# Editing a nanobody against a phage gp6-like head-tail connector protein

The target is a phage gp6-like head-tail connector protein from unclassified Aureimonas.

Target sequence: MAPSVADLKAQLTIEHDEDDALLAGKITAATGYMLDYTGRDEIPKGERAASAYREAILLTAAHLYTHRGDGSEIVDIPATARRLVAAYYDWPI

Starting nanobody, numbered sequentially along the chain: QVQLVESGGGLVQAGGSLRLSCAASGFTISGSLLAWYRQAPGKEREWVAAIGRLGLTTKYADSVKGRFTISRDNAKNTVYLQMNSLKPEDTAVYYCYVNGRNKYWGQGTQVTVSA

Modelled complex:
């Protein structure tokens, strides 16, 4: 249930297709970041979890896109994205 | 044959540094949560540090924050713990821990910090 490139373009108000591959890459990266942050290898079952991760992924992907080429932002997941998935935090330590 | 082998322990003076390594064989650490634990004589094993499945998120016990750094090198199938500004209270056997499809513990490496 990952967001599409179209969803991300709507978030960013992008109306051209020139960055579609780049945007797809950012969605893939953001998905990995959200799973890594919550300590999981897959999104938990349920519509609530799917919606939370979808929004967090969109926010993170948009952040990665707008800060591309800025090495200082690679590990800085937006606080709002972290809050959306906080209930699914599951580091088995 | 699955193995986790810690190395890099030893005797060091307070204020010194050590770098622990934990090399995995028989499986890949890619996609696993990696952690270091320690156990001092007569005490329960305690968590020290952890690093996420992609290496993007790290966590530290309050007692080691700012002094210890966990890292991973998936190409070398190895997890590291850089320990700086060591204190006598850090004296313990240090164990690496891999939590993926299976859970594996290393055999431990002794770290001794003298005053």
């Amino acid at each position: 249930m990952a967001p599409s490139v179209a969803d991300l373009k709507a978030q960013l108000t992008i109306e051209h297709d020139e960055d579609d591959a780049l945007l797809a890459g950012k969605i893939t990266a953001a998905t990995g970041y959200m799973l890594d942050y919550t300590g999981r290898d897959e999104i938990p079952k349920g519509e609530r979890a799917a919606s939370a991760y979808r929004e967090a992924i969109l926010l993170t992907a948009a952040h990665l896109y707008t800060h591309r080429g800025d090495g200082s932002e690679i590990v800085d997941i937006p606080a709002t994205a972290r809050r959306l998935v906080a209930a699914y935090y599951d580091w088995p330590i | 044959q699955v193995q986790l082998v810690e190395s890099g322990g030893g005797l060091v003076q307070a204020g010194g540094s050590l770098r622990l390594s934990c090399a995995a064989s028989g499986f890949t650490i890619s996609g696993s949560l990696l952690a270091w634990y320690r156990q001092a004589p007569g005490k329960e094993r305690e968590w020290v540090a952890a690093i996420g499945r992609l290496g993007l998120t790290t966590k530290y016990a309050d007692s080691v924050k700012g002094r210890f750094t966990i890292s991973r090198d998936n190409a070398k199938n190895t997890v590291y713990l850089q320990m700086n500004s060591l204190k006598p209270e850090d004296t313990a056997v240090y164990y690496c821990y891999v939590n993926g499809r299976n859970k594996y513990w290393g055999q431990g490496t002794q770290v001794t910090v003298s005053a």

All structures and outcomes here come from computational prediction, not from an assay.

## I51P/T57W/K59Y

With I51P/T57W/K59Y, the binder is predicted to bind about as before. The pose shifts. Binder W57 leaves target D36 and W91 for A29, Y33 and L64, while binder Y59 hydrogen-bonds to target D36 where the lysine bonded to target Y89. The proline makes no steady contact. Gains and losses seem to cancel, and the starting design remains the running best.

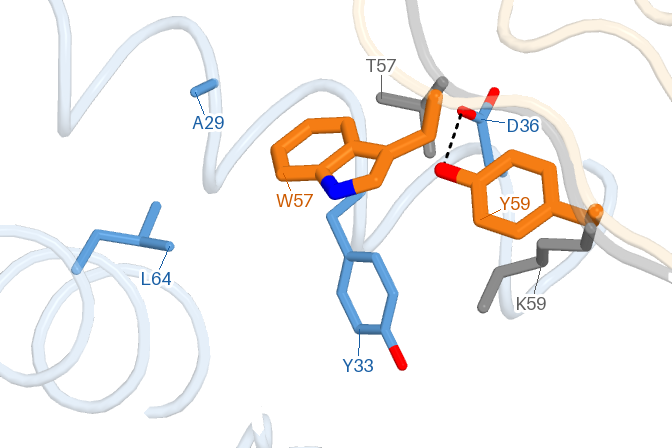
T57W/K59Y near target A29, Y33, D36 and L64 (blue), with old side chains gray, new ones orange and the old binder laid onto the new pose. Here and below, any dashes link polar atoms that lie close in one sampled model; a bond that most other predictions lack is treated as absent in the text.

## L56Y/Y97L/N99W

Carrying L56Y/Y97L/N99W, the binder is improved in predicted binding. In CDR2, Y56 keeps the leucine's contacts with target Y33 and D36 and adds A29 and G32 on the same helix. In CDR3, W99 reaches target I93 as well as P92, while binder L97 has no steady contact. The larger rings plausibly bury more surface, though no edit is tested alone. All three carry forward.

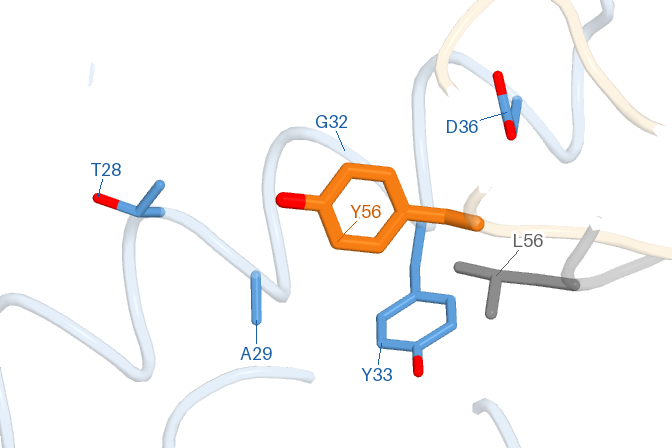
L56Y beside target A29, G32, Y33 and D36.

## Y56L/T57E

Carrying Y56L/T57E, the modelled complex appears far less stable than the running best. No reliable pose emerges, so any explanation rests on the old contacts. The mutant removes the ring lying against the target helix and puts a negative charge near target D36, which may repel it.

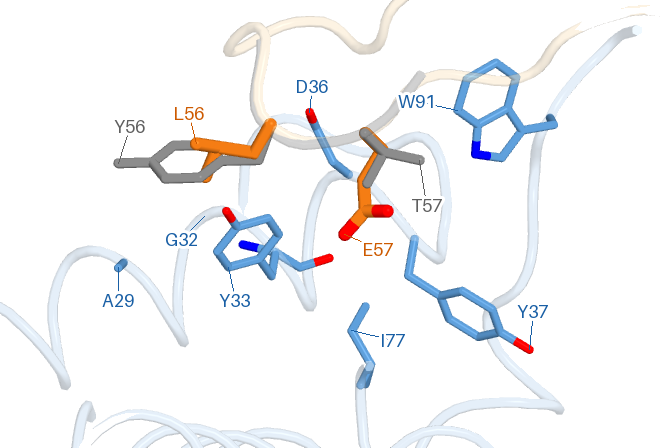
Y56L/T57E laid onto the earlier pose, near target Y33, D36 and W91.

## R53F/T57V

With R53F/T57V, the binder is expected to bind far more loosely, and its placement is uncertain. Binder R53 in CDR2 had hydrogen-bonded to the backbone of target G39 and rested against R40 and D41. Phenylalanine's side chain cannot make that bond, a possible cause of the loss.

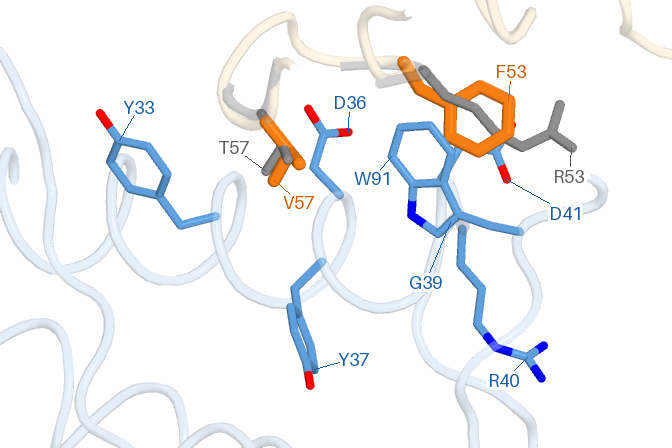
R53F/T57V laid onto the earlier pose, near target D36, G39, D41 and W91.

## L33I/R53L/L54Y

Carrying L33I/R53L/L54Y, the binder is greatly impaired in predicted binding and has no dependable pose. In the running best, CDR1 residue L33 touches target W91, P92 and I93, and binder L54 touches target G32, L35, D36 and D41. Reshaping either could hurt, as could losing the arginine again.

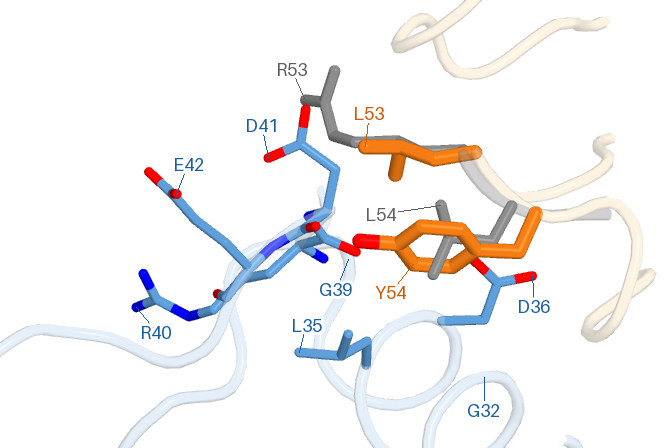
R53L/L54Y laid onto the earlier pose, near target L35, D36, G39 and D41.

## R53K/Y56I

With R53K/Y56I, the computed complex appears far less stable. Both positions keep their backbone hydrogen bonds to target D36, but binder G55 loses its own. The lysine gives up target G39, R40 and D41, and the isoleucine misses target A29. Positive charge alone apparently does not reproduce arginine's contacts.

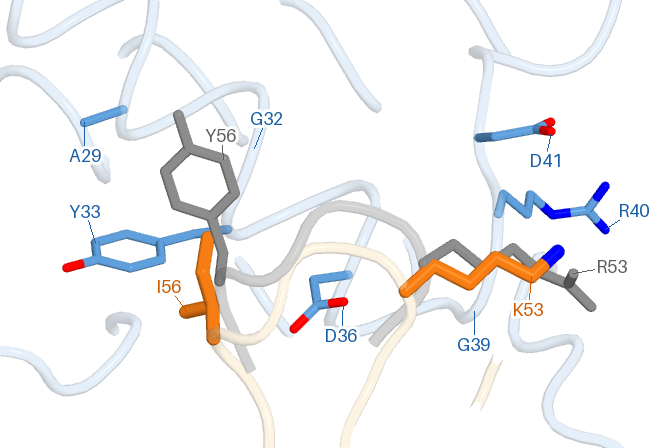
R53K/Y56I near target A29, D36, G39 and D41.

## L54V/Y56D

The L54V/Y56D mutant is predicted to bind far more loosely and cannot be placed with confidence. Both edits shrink side chains that covered the helix around target G32, and the new aspartate may also repel target D36.

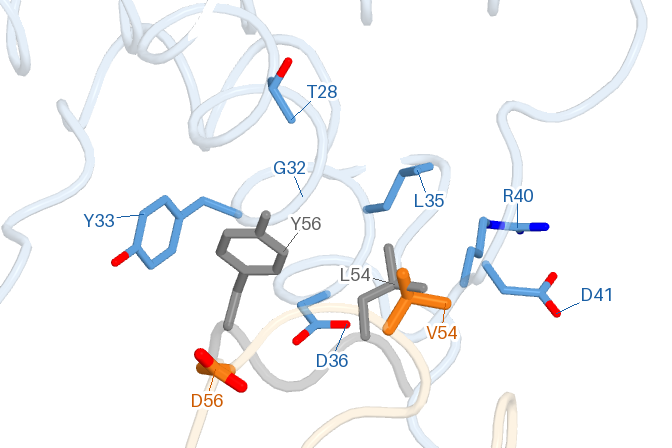
L54V/Y56D laid onto the earlier pose, near target G32, Y33, L35 and D36.

## R53F/Y56L/W99N

Carrying R53F/Y56L/W99N, the binder falls far below the running best in predicted binding. Its pose is unresolved. Two edits restore starting residues that had reached less of the target, while the phenylalanine removes the side chain that bonded to target G39.

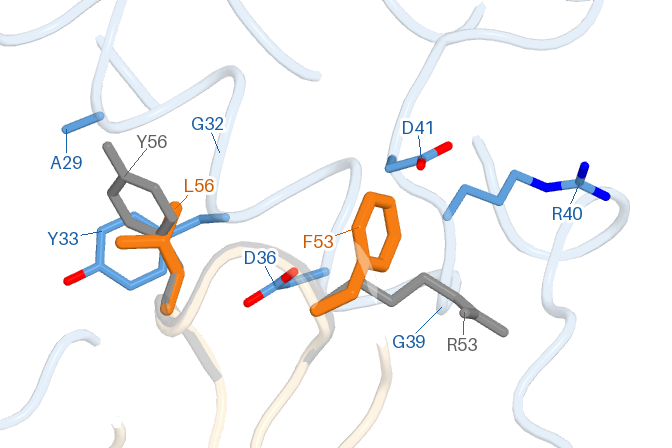
R53F/Y56L laid onto the earlier pose, near target A29, Y33, D36 and G39.

## R53F/Y56L

With only R53F/Y56L, the modelled complex again appears far less stable and lacks a reliable pose. This mutant differs from the previous one only in keeping binder W99, so the tryptophan is not enough to offset the two CDR2 edits.

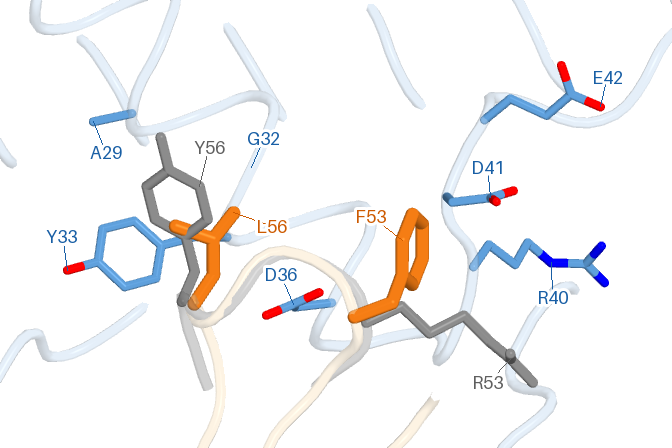
R53F/Y56L laid onto the earlier pose, near target Y33, D36, R40 and D41.

## L33Y/T57R/W99F

With L33Y/T57R/W99F, the binder is expected to hold the target far more loosely. All three original side chains touched the target's W91–I93 tail. Tyrosine and arginine might crowd this nonpolar patch, but without a trustworthy pose the cause stays open.

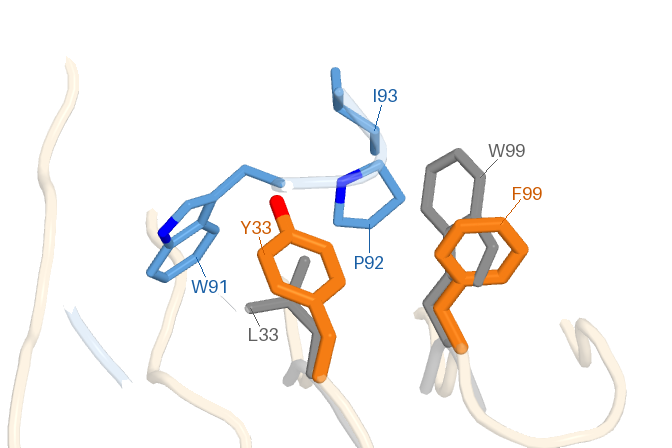
L33Y/W99F beside target W91, P92 and I93.

## Y56N/T57W

Carrying Y56N/T57W, the binder is severely impaired in predicted binding, with no clear placement. Asparagine probably cannot cover the target helix as tyrosine did. Binder W57 was tolerated in the first mutant, though in a shifted pose, so its bulk is an uncertain explanation.

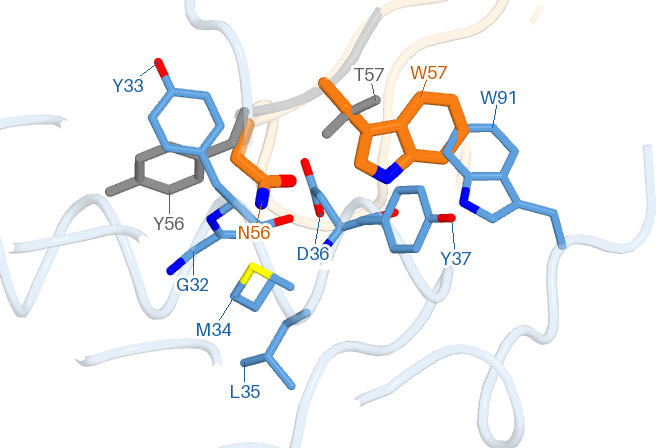
Y56N/T57W laid onto the earlier pose, near target Y33, D36, Y37 and W91.

## L54R/T57V

Carrying L54R/T57V, the modelled complex appears more stable than the running best. Binder R54 stays against target G32 and L35 and adds a hydrogen bond to the backbone of target D41. Valine replaces threonine's hydroxyl with a methyl group and touches target Y33 and Y37 as well as D36 and W91, a largely aromatic setting that should suit it. Nearby, binder R53 gains a salt bridge to target D41 but leaves R40, and binder Y56 reaches target I74.

Both edits carry forward. The valine's presence here suggests that phenylalanine was the liability in R53F/T57V.

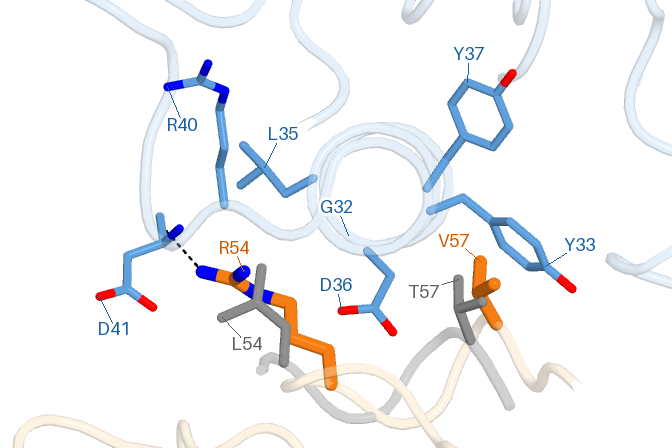
L54R/T57V among target G32, Y33, L35, D36, Y37 and D41.

## Y56L/V57R

With Y56L/V57R, the binder is predicted to bind far more loosely. Both backbone bonds to target D36 survive, but the leucine loses target A29 and I74, and the arginine loses target Y33. Those bonds seem to need close side-chain packing around them.

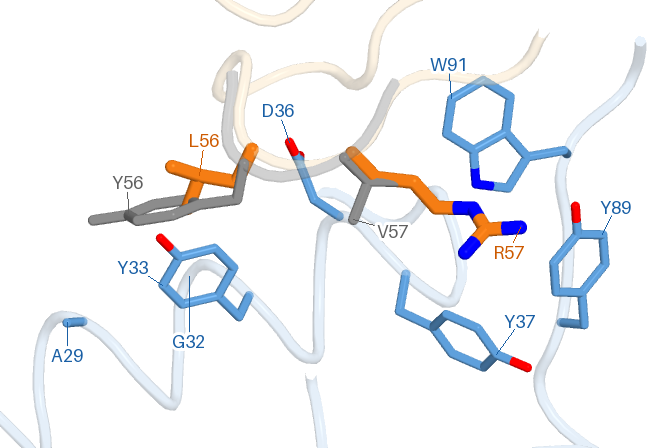
Y56L/V57R near target A29, Y33, D36, Y37 and W91.

## G52H/R54I

Carrying G52H/R54I, the binder is much weaker in predicted binding, and no convincing pose is found. Binder G52 only grazed target D36 and W91, yet there may be little room there for a side chain. Isoleucine also cannot supply the arginine's hydrogen bond to target D41.

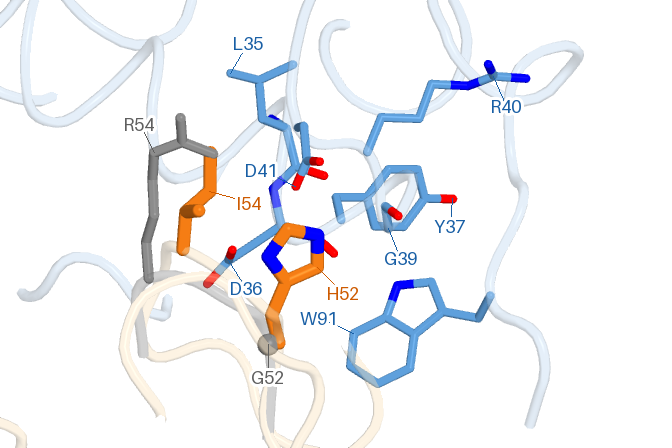
G52H/R54I laid onto the earlier pose, near target D36, D41 and W91.

## A35F/V57N

With A35F/V57N, the computed complex appears less stable. Binder F35 in CDR1 reaches target W91, P92 and I93, where alanine only brushed the last. However, the asparagine loses target Y33, Y37 and W91. The salt bridge from binder R53 also disappears, and binder W99 leaves target I93. The new packing apparently fails to repay these losses.

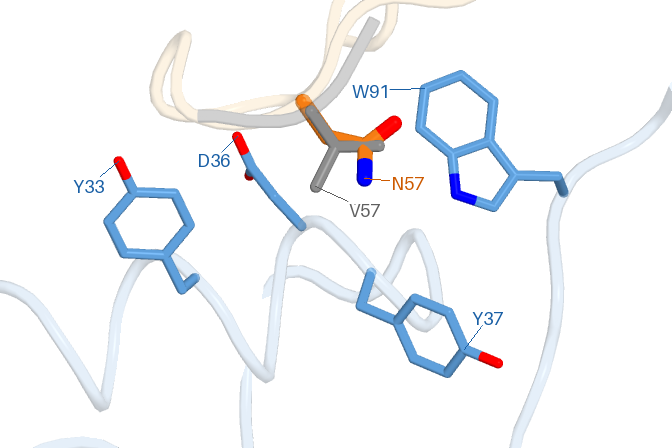
V57N beside target Y33, D36, Y37 and W91.

## L33I/W99M

With L33I/W99M, the binder is predicted to bind more tightly. Binder I33 still touches target W91 and P92, and binder M99 still touches target P92 and I93, so the contacts do not explain the gain. Both edits carry forward. In hindsight, the CDR2 edits look the likelier problem in L33I/R53L/L54Y.

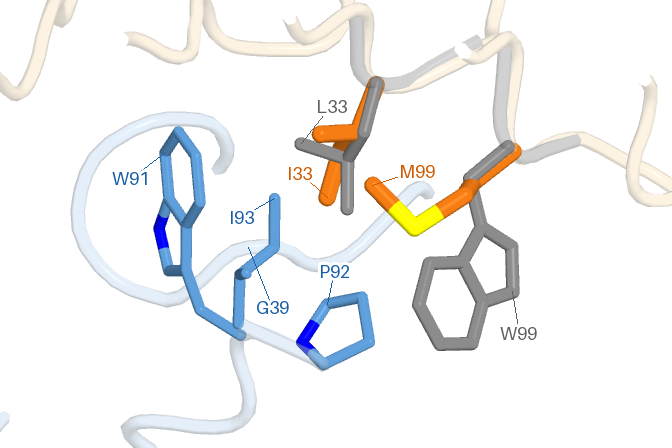
L33I/W99M beside target W91, P92 and I93.

## I33E/R54Y

Carrying I33E/R54Y, the binder is greatly impaired in predicted binding. The glutamate loses target P92 and brings charge to a nonpolar patch, which is probably costly. The tyrosine touches target R82 in place of the arginine's partners, target G32, L35, D36 and D41. Binder R53 also loses its bond to target G39.

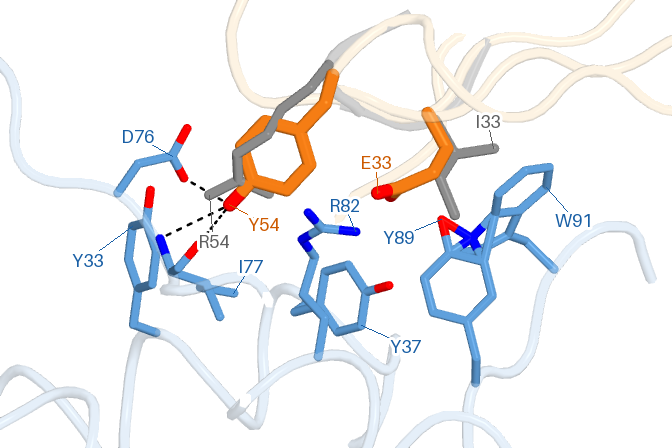
I33E/R54Y near target R82 and W91, with the old binder laid onto the new pose.

## G52R/Y56F

Carrying G52R/Y56F, the modelled complex appears far less stable, and its geometry is uncertain. Phenylalanine keeps the ring that lay on the target helix, whereas arginine adds considerable bulk near target D36 and W91. Crowding is plausible, though the missing hydroxyl may also matter.

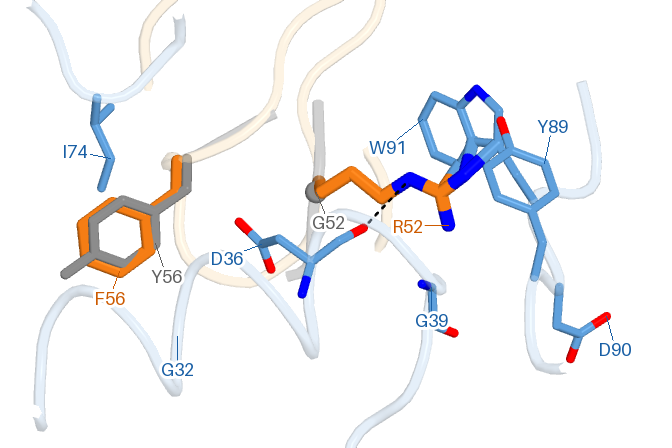
G52R/Y56F near target G32, D36, I74 and W91.

## G52F/R54L/Y56F

The G52F/R54L/Y56F mutant is expected to bind far more loosely and yields no reliable pose. Leucine cannot make the side-chain bond to target D41, but earlier designs tolerated it. Suspicion therefore falls on the replaced glycine or the lost hydroxyl, which this mutant does not separate.

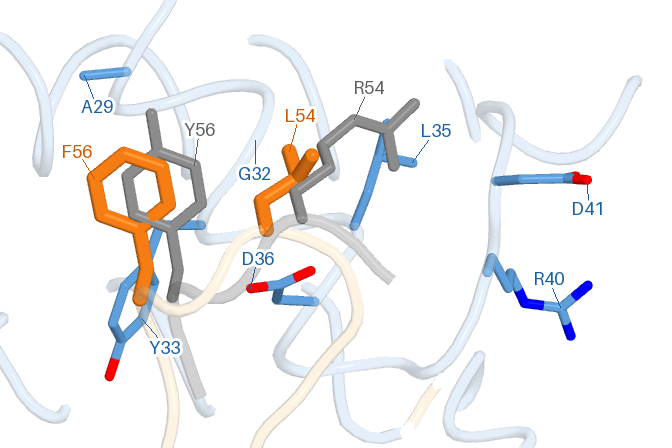
R54L/Y56F near target G32, Y33, L35, D36 and D41.

## The final design and what the target favors

The overall best carries L33I/L54R/L56Y/T57V/Y97L/N99M. Its predicted binding is far better than that of the starting design, and its interface is modelled with moderate confidence.

Final sequence: QVQLVESGGGLVQAGGSLRLSCAASGFTISGSILAWYRQAPGKEREWVAAIGRRGYVTKYADSVKGRFTISRDNAKNTVYLQMNSLKPEDTAVYYCLVMGRNKYWGQGTQVTVSA

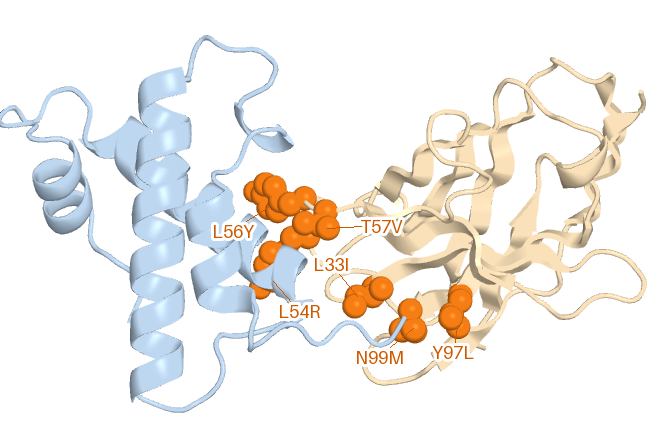
The final complex, with the target pale blue, the binder pale orange and side chains that differ from the start as orange spheres.

The predictions favor a CDR2 whose backbone, from positions 53 to 57, hydrogen-bonds to target D36. Around that anchor, they favor arginines at binder positions 53 and 54 to bond with the backbone of target G39 and D41. They also prefer tyrosine at binder position 56 to cover the helix, and a small nonpolar valine at 57 among target Y33, Y37 and W91.

At the target's W91–I93 tail, the preference is for nonpolar side chains, best met here by binder I33 and M99. Binder A50 and K59 also touch target W91, and the lysine hydrogen-bonds to target Y89.

The predictions disfavor replacing binder R53 or Y56, adding bulk at binder G52, and placing charge at binder positions 33 or 57. Because every mutant combines edits, these preferences are inferences from recurring patterns.